User: The target is a DUF6795 domain-containing protein from Rheinheimera: MFSWFKKYDVHLSPAVQGQVLLNGQPLVGAVVSRELNYDKEFVDKTTTDAKGHFSFTEKNIRSRKPGSLWEMRTRQVIVVHHNQQPYLLWYLTTSSIKPQQAVVQRLAALNCDLKDEEQDQVFANVETPHFPHGVVSICRWPD

The starting nanobody, numbered sequentially along the chain: EVQLVESGGGLVQAGGSLRLSCVASGIDISTALLAWYRQPPGNERDWVATITLKTTFYADSVKGRFTVSRDNAKNTLYLQMNSLEPEDTATYYCWDLRRRIWGQGTLVTVSS

Backbone model:
């Protein structure tokens, strides 16, 4: 029975390297949470260090779902709370099960200041050019 | 078009319970990132609780007394408020983190 279904490597998130500031000053000791949803939900947390830096390791899983459902997507959500108030650092939904160049680059430099407002940010999707990446984030990527 | 409409506020005795609703239209509540805020009379808006995809977060002042939940069939977010105190008196708002949209608010008055 299970021999009829192939298992796939599913890339849920690249490694994340980021920084959280408040008005240009490092936000120290803030809890940053990452939620990844595909066939199951995966949650991990970290805290910002003395320079406001935080990181998450790459997350990959094995799943049969890519072979079964047209509508399968990965949701990537990263949130920080300061004074127990939420700030959205990263929201992306993608149907890709493989690493995507622009997502890897952006999450390697997830630099955020809590004074900044959320924006819809669009960047090129090298792997699937007809479907640009649409990210909601307070974070900024200077040119 | 996205709208959030709060209801269920009213007058309640200290120690009582009340359940607030936030009905969403134009979005799917099951995947929305939502929060409850409250504004006490004459004060700034304070954060109460957040629900992300699977995780809930609570302000220290309400932790253990308030519970946030979803009803996907009704496209509704709930805030169950137990062991209410006079300090919980406020107008309660739901907020969509991603879209930055407020509801109109519902007033909760807790009498001593």
């Amino acid at each position: 029975m299970f021999s009829w279904f192939k298992k796939y490597d599913v890339h849920l998130s690249p490694a994340v390297q980021g920084q959280v500031l408040l008005n240009g000053q490092p936000l120290v000791g803030a809890v940053v949470s990452r939620e990844l949803n595909y066939d199951k939900e995966f949650v991990d947390k970290t805290t910002t260090d003395a320079k406001g830096h935080f990181s998450f390791t790459e997350k990959n899983i094995r799943s049969r779902k890519p072979g079964s459902l047209w509508e399968m997507r990965t949701r990537q959500v990263i949130v920080v709370h300061h004074n127990q108030q939420p700030y959205l650092l990263w929201y992306l939904t993608t149907s890709s099960i493989k690493p995507q160049q622009a997502v890897v680059q952006r999450l390697a430099a997830l630099n955020c200041d809590l004074k900044d407002e959320e924006q819809d940010q669009v960047f090129a999707n090298v792997e699937t050019p007809h479907f640009p990446h649409g990210v909601v984030s307070i974070c900024r990527w200077p040119d | 078009e996205v709208q959030l409409v709060e209801s269920g506020g009213g007058l309640v005795q200290a120690g009582g319970s009340l359940r607030l609703s936030c009905v969403a239209s134009g979005i799917d509540i099951s995947t929305a990132l939502l929060a409850w805020y409250r504004q006490p009379p004459g004060n700034e808006r304070d954060w109460v609780a957040t629900i992300t995809l699977k995780t809930t977060f609570y302000a220290d002042s309400v932790k253990g007394r308030f519970t946030v939940s979803r009803d996907n069939a009704k496209n509704t977010l709930y805030l169950q408020m137990n062991s209410l105190e006079p300090e919980d008196t406020a107008t309660y708002y739901c907020w969509d983190l991603r879209r930055r949209i407020w509801g109109q608010g519902t007033l909760v008055t807790v009498s001593s």

Advisor: All structures and binding effects here are computed predictions, not measurements.

User: The binder's L33, in CDR1, rests against the target's V77, L88 and Y91. Does L33V hurt binding?

Advisor: No, it is predicted to help, and becomes the baseline. V33 touches only Y91. Elsewhere, the binder's T31 gains a backbone hydrogen bond to Y91 and its F57 reaches the target's S33, while its R98 leaves V136. The shorter side chain may let CDR1 settle closer.

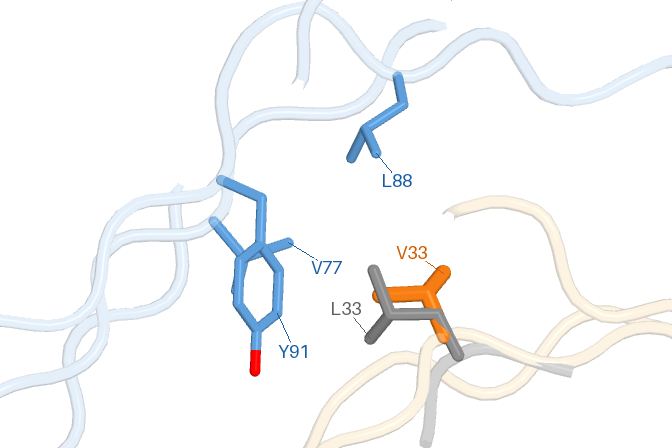
L33V beside target V77, L88 and Y91, with the old side chain gray, the new one orange and target residues blue. Dashes in these pictures mark polar contacts in a single prediction; the text counts only contacts that most of the models share.

User: T50 in CDR2 hydrogen-bonds to the target's H81 and lies against H81 and P86. How does T50I stack up against the baseline?

Advisor: Far behind in predicted binding, with no reliable placement on the target. Isoleucine removes the hydroxyl and adds bulk, and either could be responsible.

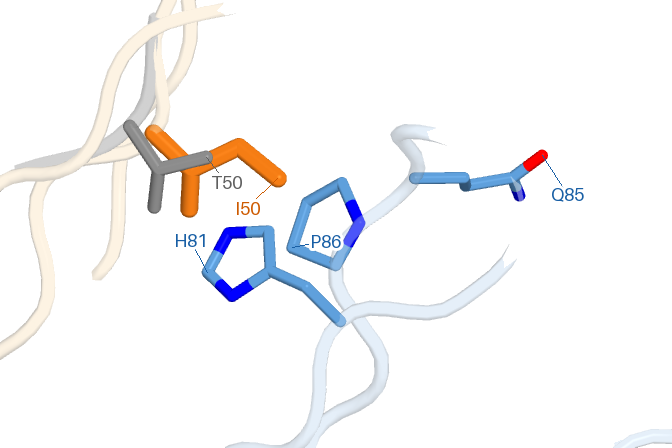
T50I overlaid on the baseline pose, near target H81, Q85 and P86.

User: T55 in CDR2 hydrogen-bonds to the target's E35. In CDR3, R98 touches Y91, and R100 contacts E117 and E118, forming a salt bridge with E117. Which binds more tightly, T55N+R98F+R100K or the baseline?

Advisor: The baseline, by a wide predicted margin. The variant has no convincing bound structure, and with three contacts altered together, no single swap can be blamed.

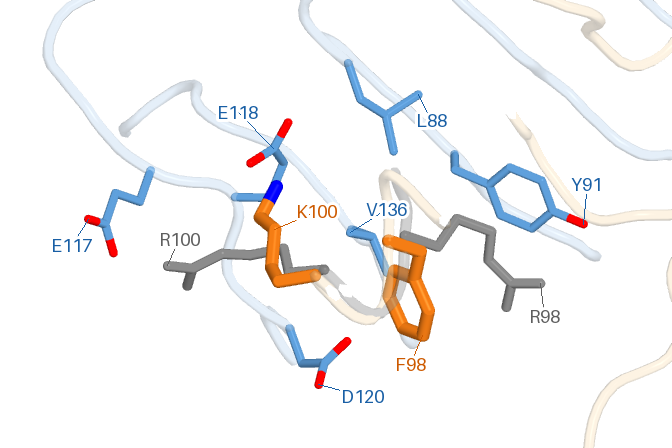
R98F and R100K overlaid on the baseline pose, near target L88, Y91, E117, E118, D120 and V136.

User: The binder's V33 sits against the target's Y91. Would V33S disrupt binding?

Advisor: Yes, severely, in the prediction, and no dependable pose emerges. Leucine and valine both offer the tyrosine ring a nonpolar surface, whereas serine is probably too small and polar.

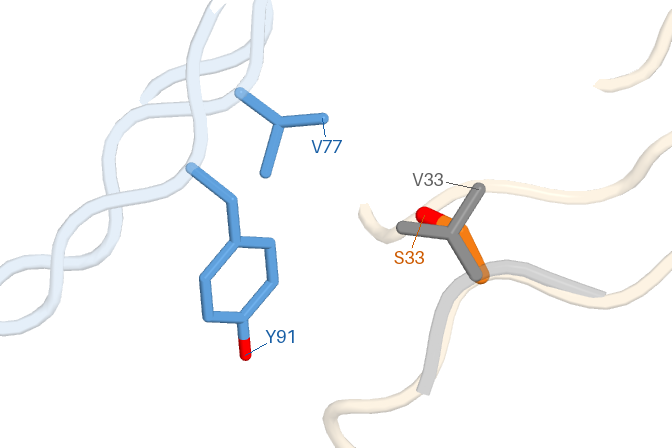
V33S overlaid on the baseline pose, near target V77 and Y91.

User: F57 in CDR2 leans on the target's S33 and H81. Is F57L harmful?

Advisor: Yes, predicted binding suffers badly, and the binder's position becomes uncertain. Leucine is still hydrophobic, so the ring's reach or flat face may be what matters.

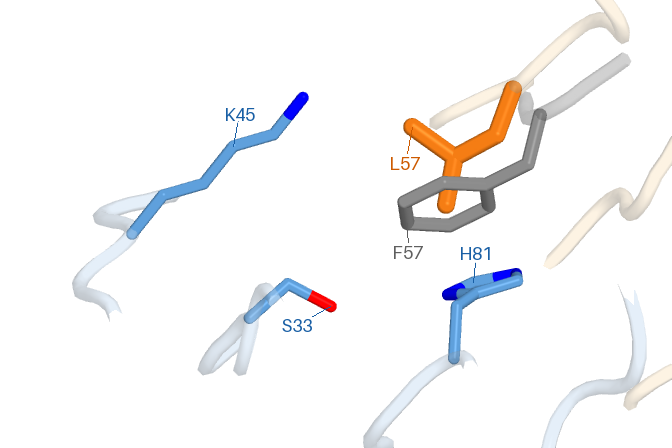
F57L with target S33, K45 and H81.

User: In CDR2, T52, T55 and the L53 backbone all hydrogen-bond to the target's E35. T52 also touches V77, and L53 touches E35, R75 and V77. Where does T52L+L53W+T55D stand against the baseline?

Advisor: Far behind in the prediction, without a credible pose. The swaps remove two hydroxyls, add bulk and put a negative charge near E35. Each is a plausible cause, but this variant cannot separate them.

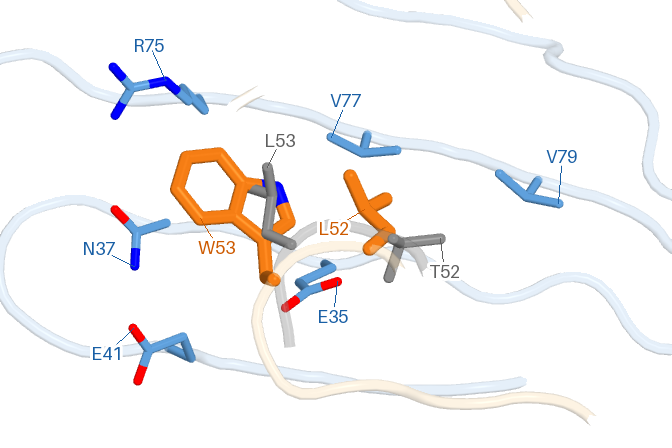
T52L and L53W overlaid on the baseline pose, near target E35, N37, E41, R75, V77 and V79.

User: T31 in CDR1 touches the target's R75, and its backbone hydrogen-bonds to Y91. Which binds more tightly, T31E or the baseline?

Advisor: T31E is predicted to, so the baseline is now L33V+T31E. E31 keeps both contacts and adds salt bridges to the target's R73 and R75, so complementing this positive patch likely explains the gain. In the framework, Y37 gains a hydrogen bond to the target's Q85, while W47 loses touch with that residue.

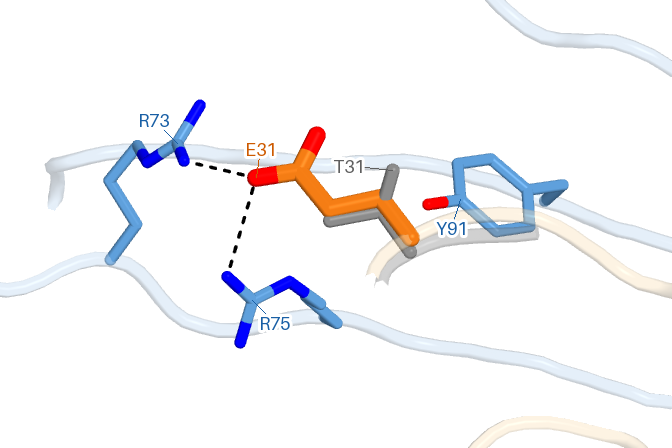
T31E with target R73, R75 and Y91.

User: L97 in CDR3 rests on the target's P86. Would L97H disrupt binding?

Advisor: Yes, predicted binding drops sharply, with no trustworthy pose. Trading a nonpolar contact for a polar ring may be costly in this baseline, though the contacts do not settle the cause.

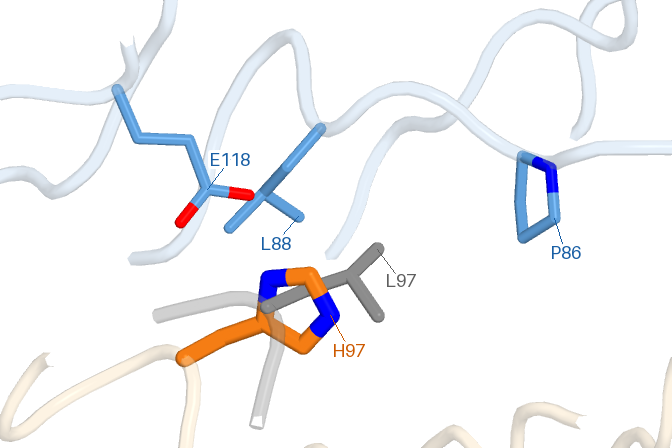
L97H with target P86, L88 and E118.

User: The binder's L53 lies against the target's E35, R75 and V77, with a backbone hydrogen bond to E35. Does L53Y hurt?

Advisor: Yes, it is predicted to bind much worse, and its placement is unresolved. Tyrosine's length or its hydroxyl may be hard to accommodate near V77.

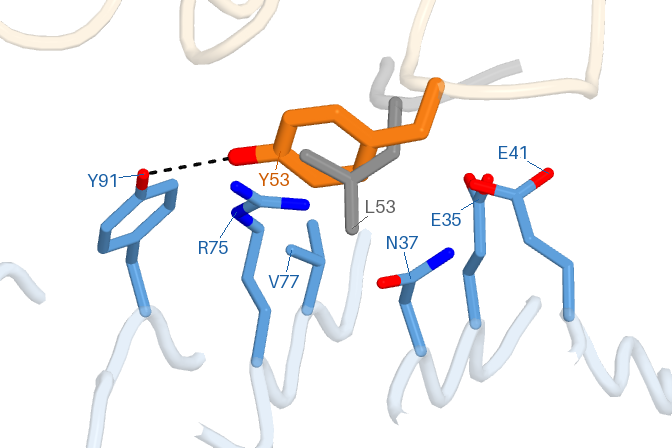
L53Y with target E35, N37, E41, R75, V77 and Y91.

User: The binder's R98 contacts the target's Y91. How does R98Y compare with the baseline?

Advisor: It falls far behind in predicted binding and has no reliable pose. A rigid ring may fit poorly where a flexible chain lies against Y91. The earlier variant containing R98F is consistent with that, though it carries other swaps.

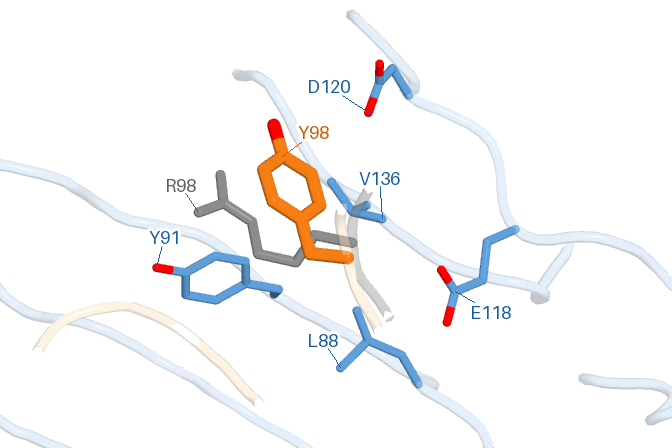
R98Y with target L88, Y91, E118, D120 and V136.

User: The binder's R100 touches the target's E117 and E118 and forms a salt bridge with E117. Between R100K and the baseline, which binds more tightly?

Advisor: The predictions strongly favor the baseline and leave the variant's pose uncertain. Lysine keeps the charge, so arginine's broad, hydrogen-bonding guanidinium group probably matters. This swap alone could account for the T55N+R98F+R100K result.

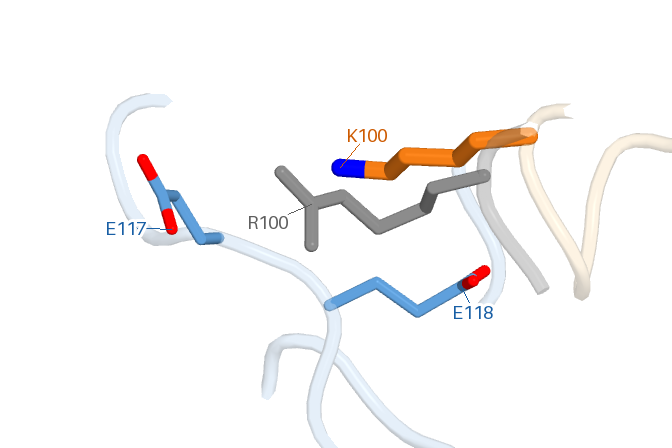
R100K with target E117 and E118.

User: The binder's T55 hydrogen-bonds to the target's E35 through both backbone and side chain. Would T55R disrupt binding?

Advisor: Yes, a large loss is predicted, with no convincing complex. Although arginine's charge complements glutamate, its long chain probably cannot reproduce a small hydroxyl's close hydrogen bond.

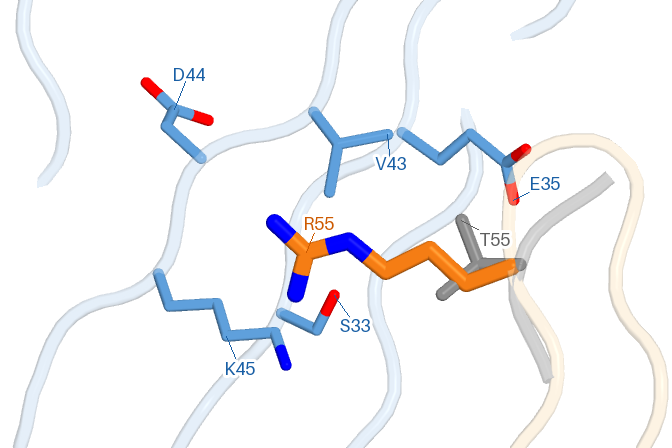
T55R overlaid on the baseline pose, near target S33, E35, V43, D44 and K45.

User: Back to the binder's R100, paired with the target's E117 and touching E118. Does R100L weaken binding?

Advisor: Yes, greatly, according to the prediction, and no dependable pose is found. Leucine cannot form a salt bridge. Taken with R100K, this suggests the acidic patch needs arginine's shape as well as its charge.

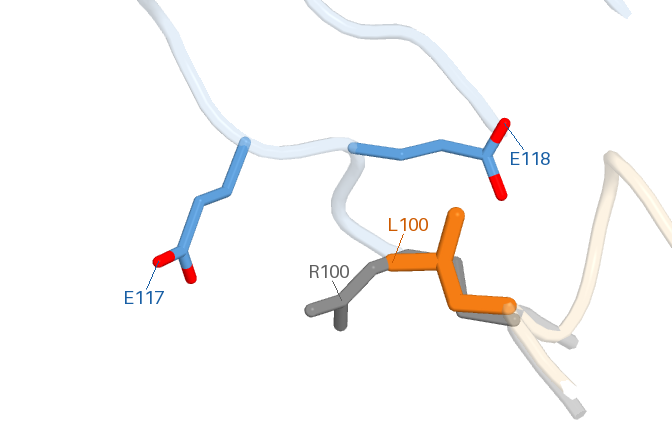
R100L with target E117 and E118.

User: K54 in CDR2 touches the target's E41 and makes a backbone hydrogen bond to E35. In CDR3, L97 rests on P86 and R98 on Y91. How does K54Y+L97H+R98I stack up?

Advisor: Far ahead in predicted binding, and all three swaps join the baseline. Y54 keeps the backbone bond, spreads across the target's E35, N37, E41 and V43, and hydrogen-bonds to N37. H97 now touches and hydrogen-bonds to E118, while I98 stays on Y91.

Elsewhere, the binder's T50 and F57 gain contact with P86, and W47 regains Q85. W47 and T50 both leave H81, so T50's hydrogen bond there appears dispensable in this setting.

Y54's broad coverage of the target's strands is a plausible contributor, but no swap can be credited individually. L97H alone is predicted to be very damaging, so its effect seems to depend on the accompanying swaps.

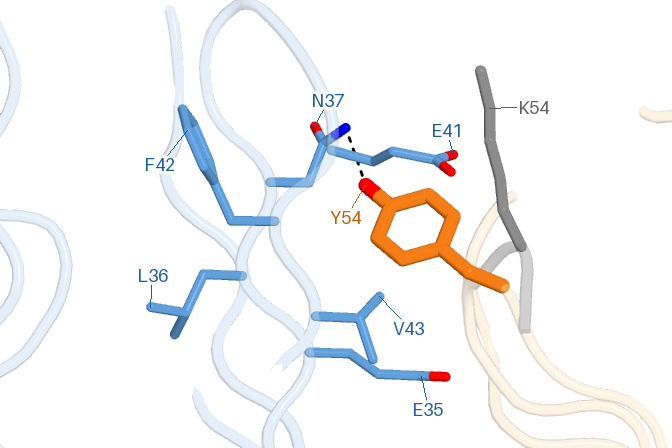
K54Y with target E35, L36, N37, E41, F42 and V43.

User: The binder's T55 still has backbone and side-chain hydrogen bonds to the target's E35. Which binds more tightly, T55S or the baseline?

Advisor: Neither; their predicted binding is about equal, and the baseline keeps T55. Serine retains the side-chain bond but loses the backbone one. A small hydroxyl seems to matter more than threonine's methyl group.

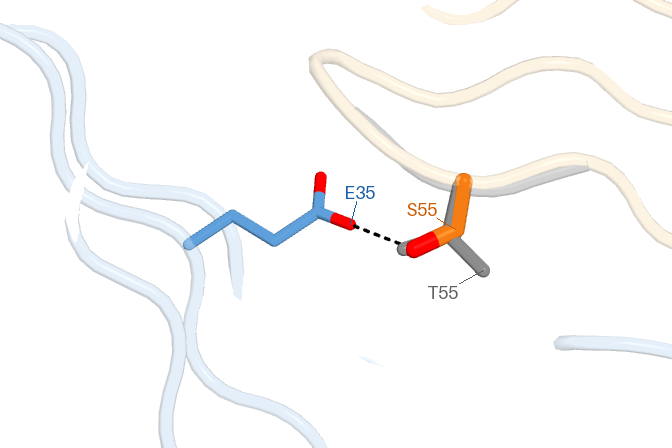
T55S with target E35.

User: The binder's L53 still touches the target's E35, R75 and V77, with its backbone bonded to E35. Would L53F disrupt binding?

Advisor: No, predicted binding is essentially unchanged, and L53 stays. F53 keeps those contacts and adds the target's Q76 and Y91. The binder's I98 reaches V136, but T55 loses its backbone bond to E35, so gains and losses may cancel. Since a ring fits here, the hydroxyl may be the trouble in L53Y, although that variant has a different baseline.

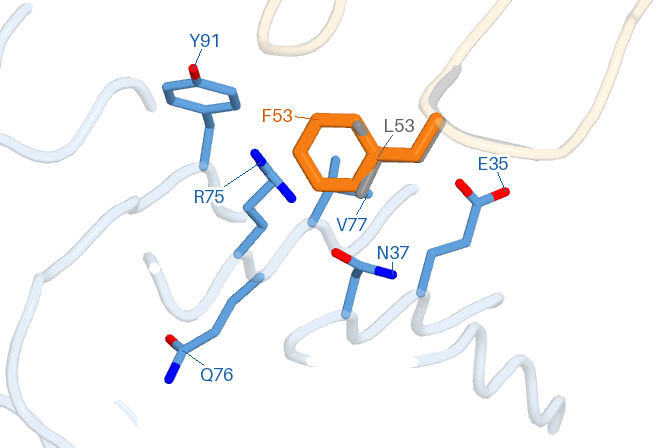
L53F with target E35, N37, R75, Q76, V77 and Y91.

User: Which design is best overall, and what does this target want?

Advisor: The best is T31E+L33V+K54Y+L97H+R98I, predicted to bind far better than the start, with a confidently modelled interface: EVQLVESGGGLVQAGGSLRLSCVASGIDISEAVLAWYRQPPGNERDWVATITLYTTFYADSVKGRFTVSRDNAKNTLYLQMNSLEPEDTATYYCWDHIRRIWGQGTLVTVSS

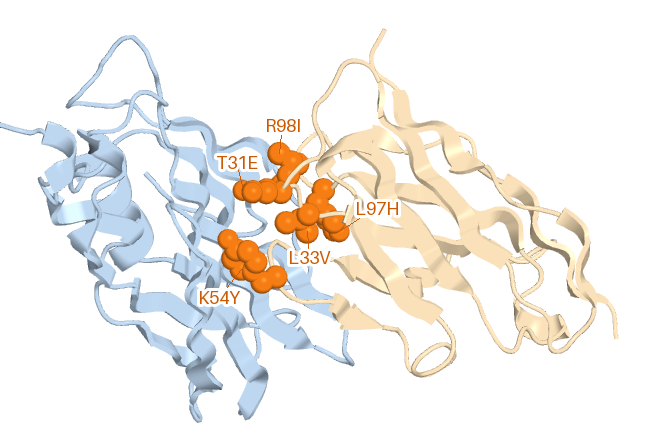
The final complex, with the target pale blue, the binder pale orange and side chains that differ from the start as orange spheres.

The predictions favor a CDR2 that surrounds the target's E35 with hydrogen bonds, from T52, threonine or serine at 55, and the backbone of 53 through 55. Position 53 suits leucine or phenylalanine near R75 and V77, while Y54 covers N37, E41 and V43.

They also favor glutamate at binder position 31 facing the target's R75, and a compact nonpolar residue at 33 against Y91. Arginine is preferred at 100, where it finally pairs with the target's D120 and touches E118 and Q119. The binder's Y37, W47, T50 and F57 cover the target's H81 and Q84 through P86. H97 against E118 and I98 against Y91 are supported only as a set with Y54.

The swaps to avoid, on these predictions, are serine at 33, isoleucine at 50, tyrosine at 53 or 98, arginine at 55, leucine at 57, lysine or leucine at 100, and histidine at 97 on its own.